An exposed aromatic ring offers a binder a broad greasy face, but the polar groups beside it need new partners once water is pushed away. That is the chemical problem posed by this site on the MmcQ/YjbR family DNA-binding protein of Bifidobacterium magnum, where tryptophans and tyrosines lie among basic side chains and open backbone. All structures and binding effects described here are inferred by computation, and none has been observed.

Target sequence: MQPHFDTVSNMTTHTATRNGIIEYIGEHYSVDPEYLWKKYPDYAVFRHADNRKWFAIVMTVTAQQLHIAPDSIAGESVDIIDVKCDPDVNAALQGQPGFLPGYHMNHKNWITIMLDGRVPDEQIFELIDTSYDLTRR

Starting binder, 81 residues: MKPVPEETQEKIREIARRYKEEAKRKGEDFDEESFADEVVELLEGYGDRDVAIAVHLAFLDSGAYLDDAEDAVEKLLKKLN

Predicted structure:
């Protein structure tokens, strides 16, 4: 049985938000976000308890920082998540709405996902799960 | 536990930037070992967590990749311990 997130009454409502991802990762992996820097108080780092490797980082950035300015959303805050991604899958996803080259990460092995609802929630959670598995080794 | 001072943080950031630019110029991978050798004395006396925070922040602010920072911290902690 699937979780009942899709019982929301509005197709524009989505659960893979910053807070939804924090909840998902805490419930599924018992990992809480770490906020490492006063300069970037919103950067939420998720790492394995055993090997300390990062498998996700949630950031609030501007569209300009993502190099998608000067669109209508320039200057607006955008939530994103970085996850590790198989290079072939990453390459296939580039060019699709909501997927960007890894922000602050190697572009072959990391992908950035916009958390504004354009990528289906289930796909975001599946990519988080894959990143968790890829960083266990 | 004590955070790395801003002056030291700035030195680490500038060293990271230089190593990133050298890797780019040579068409080579970031040299985490040499980076660690150059910064180890700046980070003596700090706990492992504070060392990791400082190095990741330096990479974040210099445009070096955070996945390279992970390798750099590993090498640096071996030299400090």
């Amino acid at each position: 049985m699937q979780p009942h997130f899709d019982t929301v009454s509005n197709m524009t409502t989505h659960t893979a938000t910053r807070n939804g991802i924090i909840e998902y990762i805490g419930e599924h992996y018992s990992v809480d976000p770490e906020y490492l820097w006063k300069k970037y108080p919103d950067y939420a780092v998720f790492r394995h308890a055993d090997n300390r490797k990062w498998f996700a980082i949630v950031m609030t950035v501007t569209a300009q920082q993502l190099h998608i300015a000067p669109d209508s959303i320039a200057g607006e805050s955008v939530d994103i998540i970085d996850v590790k991604c198989d290079p072939d899958v990453n390459a296939a996803l580039q060019g699709q709405p909501g997927f960007l080259p890894g922000y602050h990460m190697n572009h072959k092995n990391w992908i950035t996902i916009m958390l504004d609802g354009r990528v289906p929630d289930e796909q975001i959670f599946e990519l988080i799960d894959t990143s968790y598995d890829l960083t266990r080794r | 536990m004590k955070p790395v001072p801003e002056e030291t943080q700035e030195k680490i950031r500038e060293i990271a930037r230089r190593y990133k630019e050298e890797a780019k110029r040579k068409g080579e991978d970031f040299d985490e070992e040499s980076f660690a050798d150059e910064v180890v004395e700046l980070l003596e006396g700090y706990g492992d967590r504070d060392v990791a925070i400082a190095v990741h922040l330096a990479f974040l602010d210099s445009g070096a990749y955070l996945d390279d920072a992970e390798d750099a911290v590993e090498k640096l902690l071996k030299k400090l311990n």

The binder's third helix lies against the target's Leu36, Trp37, Lys39 and Tyr40, while the following loop and fourth helix meet His104, Met105 and Asn106. Both helices reach the target's Trp54. Each trial mutates the incumbent, meaning the best design so far, and is judged against it. Mutations always refer to the binder.

The first trial is L57I, in the third helix, where Leu57 rests on the target's Trp37 and Tyr40. Predicted binding with L57I improves, and the variant becomes the incumbent. Ile57 touches the same rings, but the binder's His56 gains a hydrogen bond to Trp37 and its Tyr65 reaches the target's His107, while its Ile53 loses a backbone hydrogen bond to Trp37. The branched side chain may seat the helix a little differently.

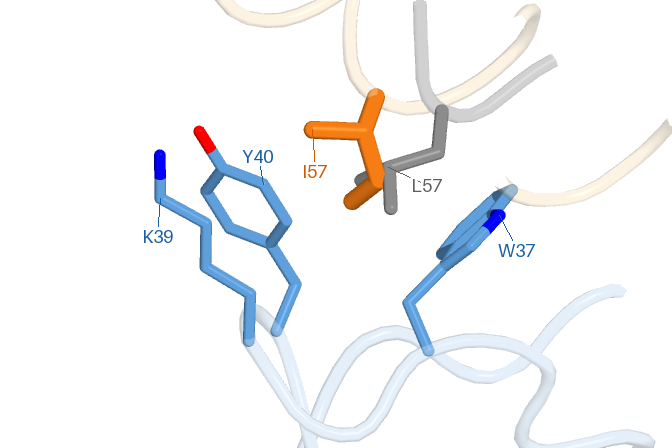
L57I beside the target's Trp37, Lys39 and Tyr40, with the old side chain gray, the new one orange and target residues blue. In every panel, a dashed line is a polar contact in that particular model; the text follows the consensus of the predictions, so the two can differ.

The second trial combines H56R, I57Q, D61Q and L66M. His56 contacts the target's Trp37 and Trp54, Ile57 covers Trp37 and Tyr40, Asp61 bonds to Lys39 and Tyr40, and Leu66 sits among Trp54, His104 and Met105. The variant is predicted to associate far less readily than the incumbent. Met66 preserves the leucine's contacts, but neither glutamine holds on to the target, and Arg56 approaches the target's Arg47. Lost packing, a lost salt bridge and charge repulsion could all contribute.

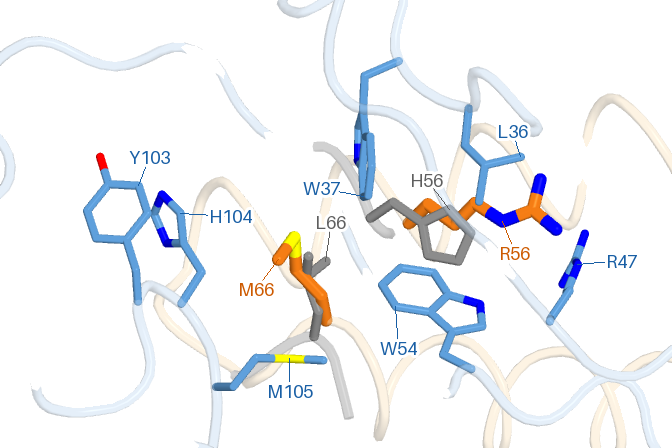
L66M and H56R near the target's Trp37, Arg47, Trp54 and His104.

Next come H56Y, L60I and D67W. His56 hydrogen-bonds to the target's Trp37, Leu60 lies against Trp37, Tyr40 and His104, and Asp67, in the fourth helix, bonds to the backbone of Asn106. Introducing these mutations sharply lowers the predicted affinity. No reliable binding arrangement emerges, so the cause is uncertain, although tryptophan cannot accept a hydrogen bond as aspartate does.

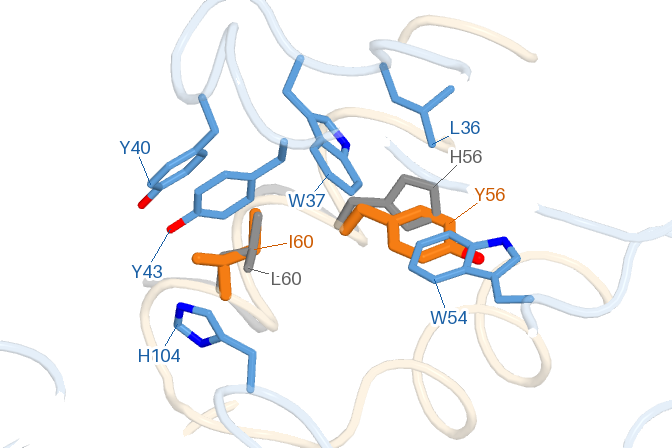
L60I and H56Y laid onto the incumbent's pose, near the target's Trp37, Tyr40 and Trp54.

E70Q removes a charge from the fourth helix, where Glu70 leans on the target's Trp54. When it is modeled, the complex is greatly destabilized. Gln70 only grazes the target's Arg52, Lys53 and Trp54, and the binder's His56 loses its hydrogen bond to Trp37. In this background, the acid may help hold the helix beside a basic patch.

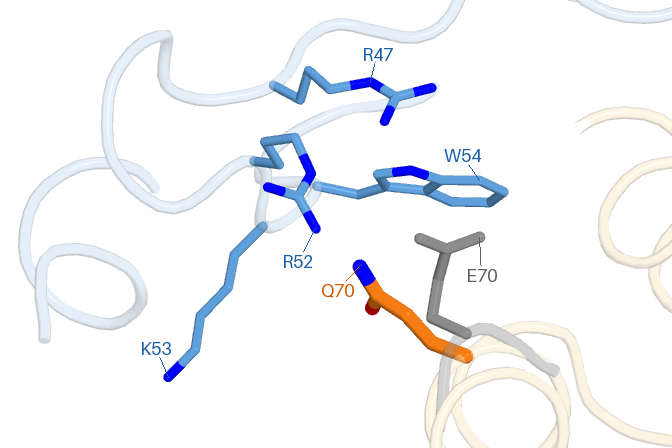
E70Q beside the target's Arg47, Arg52, Lys53 and Trp54.

The fifth trial makes I12L, I57L, L60I and Y65K. Ile12, in the first helix, has no lasting target contact. Ile57 and Leu60 share the target's Trp37 and Tyr40, with Leu60 also reaching His104, and the loop residue Tyr65 spans Met105, Asn106 and His107. Once these mutations are introduced, the computed interaction weakens greatly. Ile60 trades His104 for Tyr43, Lys65 keeps only Met105, and the His56 hydrogen bond disappears. A looser hold on the target's His104 loop is one plausible cause.

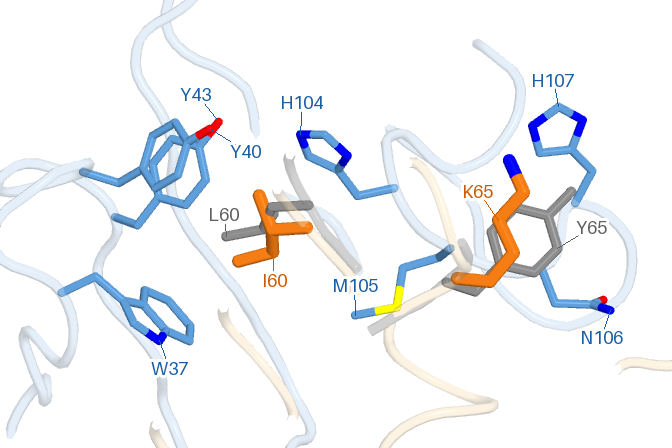
L60I and Y65K near the target's Tyr40, Tyr43, His104 and Met105.

R25K and D29E, at positions without lasting target contact, accompany I57E, which replaces the isoleucine on the target's Trp37 and Tyr40. Predicted binding with this set worsens severely. Glu57 retains Trp37 but lets go of Tyr40, and the binder's Arg13 now lies near the like-charged Lys39 of the target. The cost of pressing a carboxylate against aromatic faces is the likeliest explanation, though it is not tested alone.

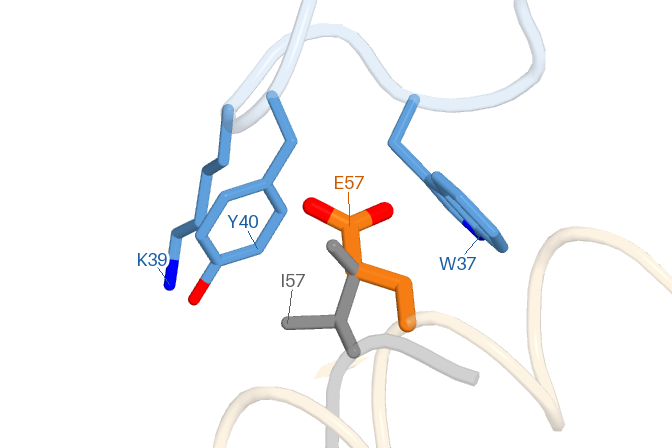
I57E beside the target's Trp37, Lys39 and Tyr40.

L66Y, D67V and E70Y all fall in the fourth helix. Leu66 pairs its backbone with that of the target's His104, Asp67 bonds to the Asn106 backbone, and Glu70 touches Trp54. This variant is expected to associate much less readily than the incumbent. It docks differently, with Val67 on Trp37 and Tyr40, Tyr70 on His104 and Met105, and Tyr66 on Met105 alone. The original pose probably depends on the fit and polar bonds of this helix.

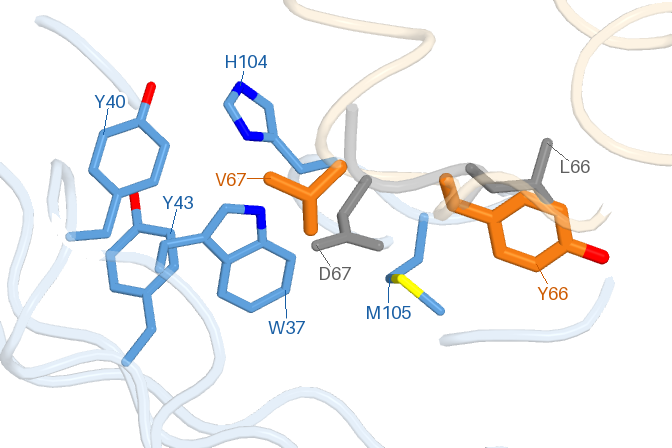
D67V and L66Y, with the old binder laid onto the new pose, near the target's Trp37, Tyr40 and Met105.

The eighth trial is I57Y, Y65F and L66F. Ile57 covers the target's Trp37 and Tyr40, Tyr65 lies along Met105 through His107, and Leu66 nestles against Trp54, His104 and Met105. Introducing these mutations cuts the predicted affinity steeply, leaving no trustworthy pose. Rigid rings may be too bulky at 57 or 66, but there are no dependable contacts to confirm it.

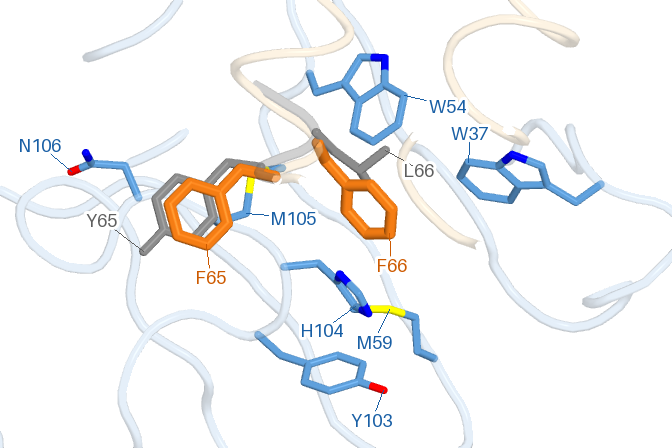
L66F and Y65F near the target's Trp54, His104, Met105 and Asn106.

I53V, D61E and Y65T follow. Ile53, in the third helix, just brushes the target's Leu36 and Trp37, Asp61 bonds to Lys39 and Tyr40, and Tyr65 covers Met105 through His107. When the set is modeled, the complex is stabilized, and this variant takes over as incumbent. Val53 settles on Trp37, Glu61 keeps the salt bridge and hydrogen bond, and Thr65 contacts His104 and Met105. The binder's Glu70 also gains a hydrogen bond to Trp54. Smaller side chains at 53 and 65 may allow a closer fit, but the credit cannot be divided.

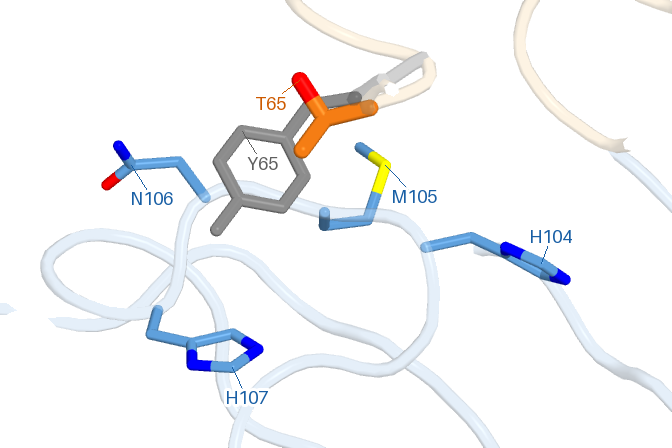
Y65T beside the target's His104, Met105, Asn106 and His107.

The tenth trial applies E70Q to this incumbent, whose Glu70 both touches and hydrogen-bonds to the target's Trp54. Once it is introduced, the predicted interaction weakens. Gln70 bonds to the backbone of Trp54 instead, and the binder's Leu66 loses a contact it had with Trp37. Here the new bond apparently does not repay what is given up.

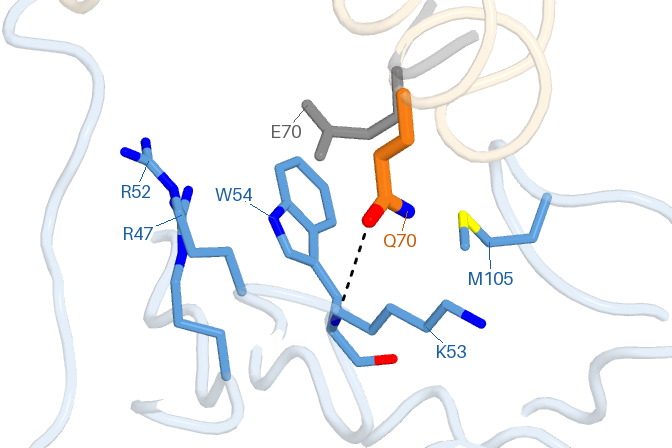
E70Q near the target's Arg47, Lys53, Trp54 and Met105.

H56Y is then made alone, replacing the histidine that touches the target's Trp37 and Trp54 and hydrogen-bonds to the former. Predicted binding with H56Y worsens greatly. Tyr56 adds contact with Leu36 and a hydrogen bond to Arg47, but the bond to Trp37 goes, and the binder's Val53 and Leu66 both leave that ring. With these neighbors, the larger side chain seems to disturb more than it adds.

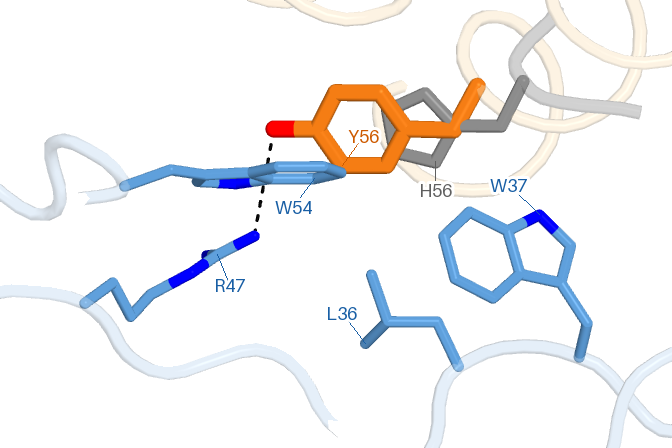
H56Y among the target's Leu36, Trp37, Arg47 and Trp54.

The twelfth trial joins R13Y, V53G, E61F and E70V. Arg13, in the first helix, is near the target's Lys39, Val53 rests on Trp37, Glu61 bonds to Lys39 and Tyr40, and Glu70 bonds to Trp54. The variant is predicted to associate far less readily, and no convincing complex forms. Neither hydrophobic replacement can reproduce a glutamate's polar bonds, and glycine may loosen the helix.

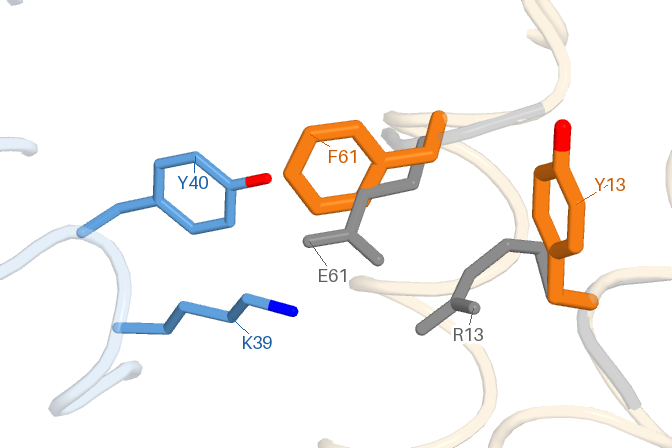
E61F and R13Y laid onto the incumbent's pose, beside the target's Lys39 and Tyr40.

E61A, T65N and L66M alter the glutamate paired with the target's Lys39, the threonine on His104 and Met105, and the leucine that also reaches Trp37 and Trp54. Introducing them lowers the computed affinity drastically, and the binder's placement becomes uncertain. Alanine can form neither the salt bridge nor the hydrogen bond to Tyr40, which makes it a suspect, though the other mutations may share the blame.

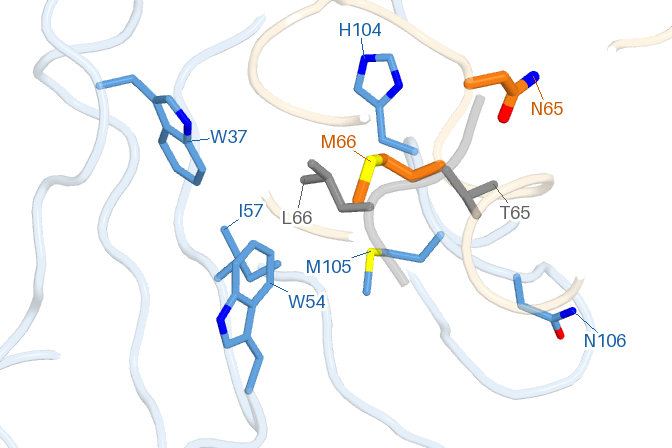
L66M and T65N near the target's Trp37, Trp54, His104 and Met105.

Next are D37E, V53I, E61D and T65F. The binder's Asp37, in the second helix, makes no lasting contact. Val53 touches the target's Trp37, Glu61 engages Lys39 and Tyr40, and Thr65 meets His104 and Met105. When these mutations are modeled, the complex is destabilized. Asp61 keeps the polar bonds, but Ile53 only skims the target, Phe65 shifts to Met105 and Asn106, and Glu70 loses its hydrogen bond. This largely reverses the ninth trial and again suggests that compact residues suit 53 and 65.

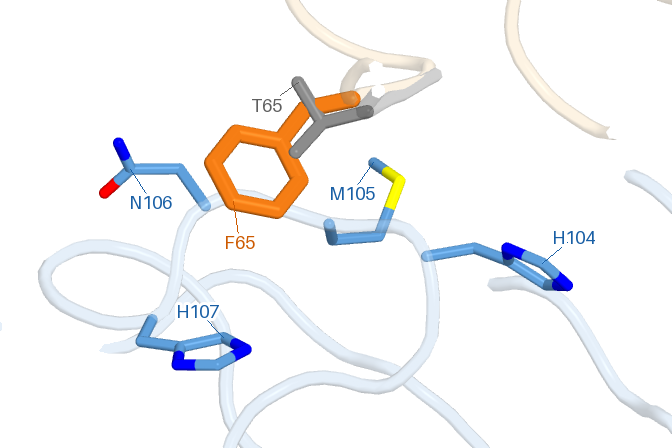
T65F beside the target's His104, Met105, Asn106 and His107.

The fifteenth trial makes H56F, L60I, E61D and D67E. His56 bonds to the target's Trp37, Leu60 touches Tyr40 and His104, Glu61 pairs with Lys39, and Asp67 bonds to the Asn106 backbone. Once these are introduced, the predicted interaction weakens sharply, with no dependable pose to explain why. Each exchange looks conservative, yet together they may spoil the shape and reach that a close fit requires.

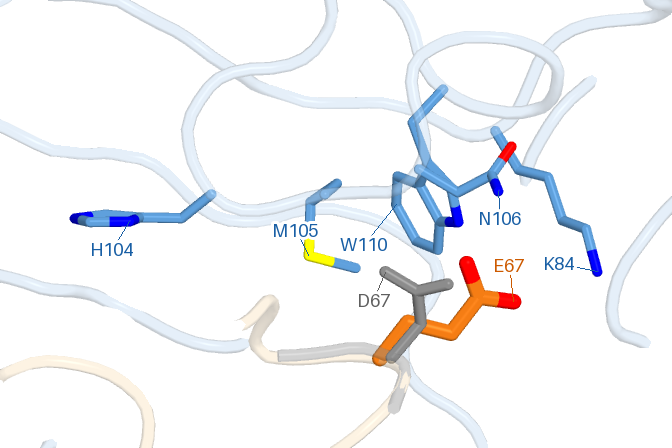
D67E near the target's Lys84, Met105, Asn106 and Trp110.

I57Y, D67Y and E70R replace the isoleucine on the target's Trp37 and the acids bonded to Asn106 and Trp54. Predicted binding with this combination worsens severely, and the docking is too uncertain to interpret. Added bulk could be responsible, as could a positive charge placed near the target's Arg52 and Lys53.

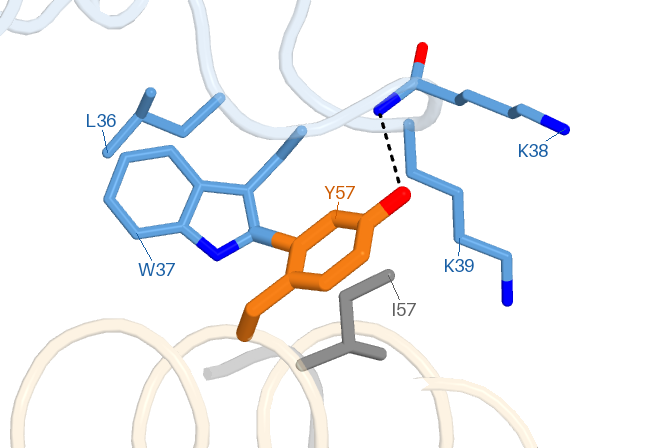
I57Y beside the target's Leu36, Trp37, Lys38 and Lys39.

I57V, L60F and L66E change the hydrophobic middle of the interface, where Ile57 touches the target's Trp37, Leu60 touches Tyr40 and His104, and Leu66 lies against Trp37, Trp54, His104 and Met105. The variant is expected to associate much less readily. The binder slides, with Phe60 spreading onto Tyr43, Trp54 and Met59, Glu66 losing the backbone pairing with His104, and His56 leaving Trp37. The ring's wider contacts apparently cannot offset a displaced binder with a charge at a greasy position.

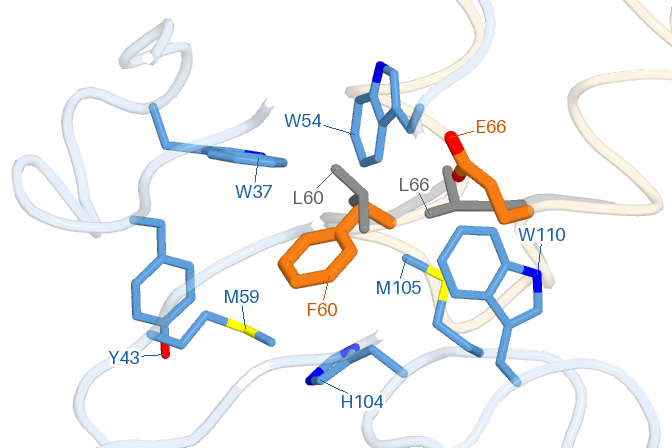
L60F and L66E, with the old binder laid onto the new pose, near the target's Trp37, Trp54, His104 and Met105.

E32V, at a second-helix position without lasting contact, comes with V53I, H56Y and E61D. Val53 and His56 both touch the target's Trp37, and Glu61 bonds to Lys39 and Tyr40. Introducing the set greatly lowers the predicted affinity. Tyr56 covers Leu36, Trp37 and Trp54, but Ile53 merely brushes Leu36, Asp61 keeps only its bond to Tyr40, and Glu70 loses its bond to Trp54. The shorter acid may be unable to reach Lys39 in this setting.

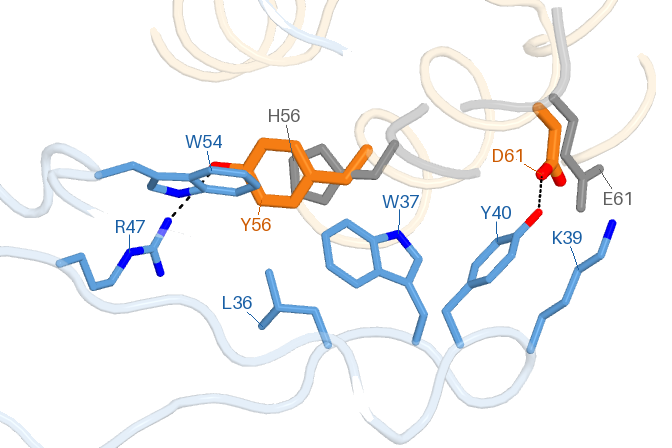
H56Y and E61D near the target's Trp37, Lys39, Tyr40 and Trp54.

The nineteenth trial combines P5S, H56Y, I57L and E70Q. Pro5, in a loop, has no lasting target contact, His56 bonds to the target's Trp37, Ile57 rests on that ring, and Glu70 bonds to Trp54. When the combination is modeled, the complex is stabilized, and the variant becomes the incumbent. Tyr56 covers Leu36, Trp37 and Trp54, Leu57 spans Trp37 and Tyr40, and Gln70 bonds to the Trp54 backbone. The binder's Val53 gains a backbone hydrogen bond to Trp37, and its Leu60 returns to that ring. H56Y and E70Q each fared worse alone, so the mutations appear to depend on one another. Perhaps Leu57 seats the helix in a way that accommodates tyrosine, but no variant isolates this.

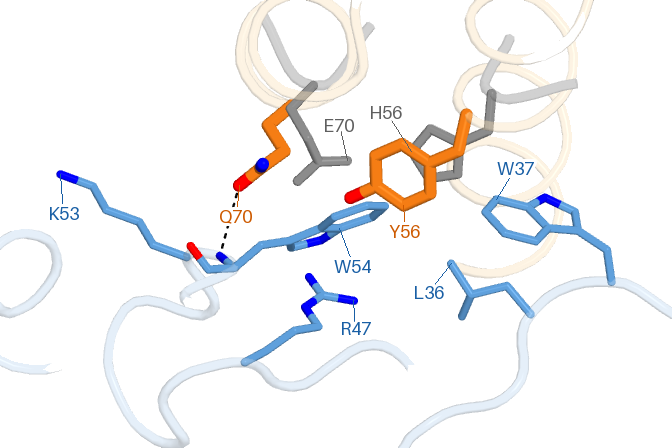
H56Y and E70Q near the target's Leu36, Trp37, Lys53 and Trp54.

This design is the best overall, with a confidently modeled interface and far better predicted binding than the start. It carries P5S, I53V, H56Y, D61E, Y65T and E70Q, and position 57 is leucine once more.

Final binder: MKPVSEETQEKIREIARRYKEEAKRKGEDFDEESFADEVVELLEGYGDRDVAVAVYLAFLESGATLDDAQDAVEKLLKKLN

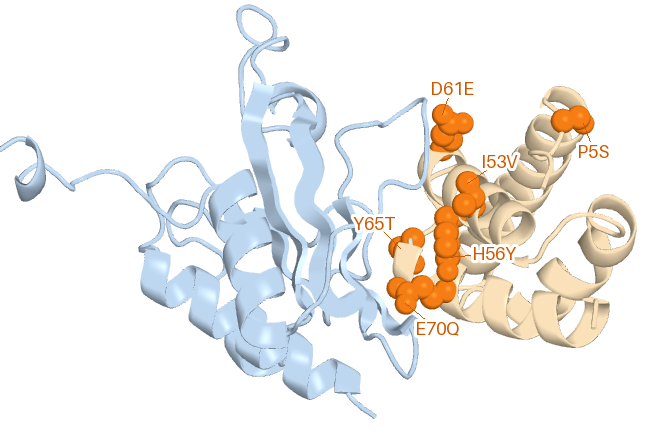
The final complex, with the target pale blue, the binder pale orange and side chains that differ from the start shown as orange spheres.

The predictions favor a binder that covers this target's aromatic rings with medium-sized aliphatic side chains: leucine or isoleucine at 57 on Trp37 and Tyr40, leucine at 60 between those rings and His104, and leucine at 66 on Trp54, His104 and Met105, its backbone paired with His104. Around that core they favor an acid at 61 for the target's Lys39 and Tyr40, aspartate at 67 for the Asn106 backbone, and compact residues at 53 and 65. Positions 56 and 70 are best chosen together with 57: histidine and glutamate do well with Ile57, while tyrosine and glutamine do better in the combination containing Leu57 and Ser5.

The features to avoid, mostly inferred from grouped mutations, are charges or large rings at 57 and 66, replacement of Leu60, loss of the acids at 61 and 67, and arginine facing the target's basic patch. Added contacts alone are a poor guide, since a side chain that touches more of the target can still pull its neighbors out of place.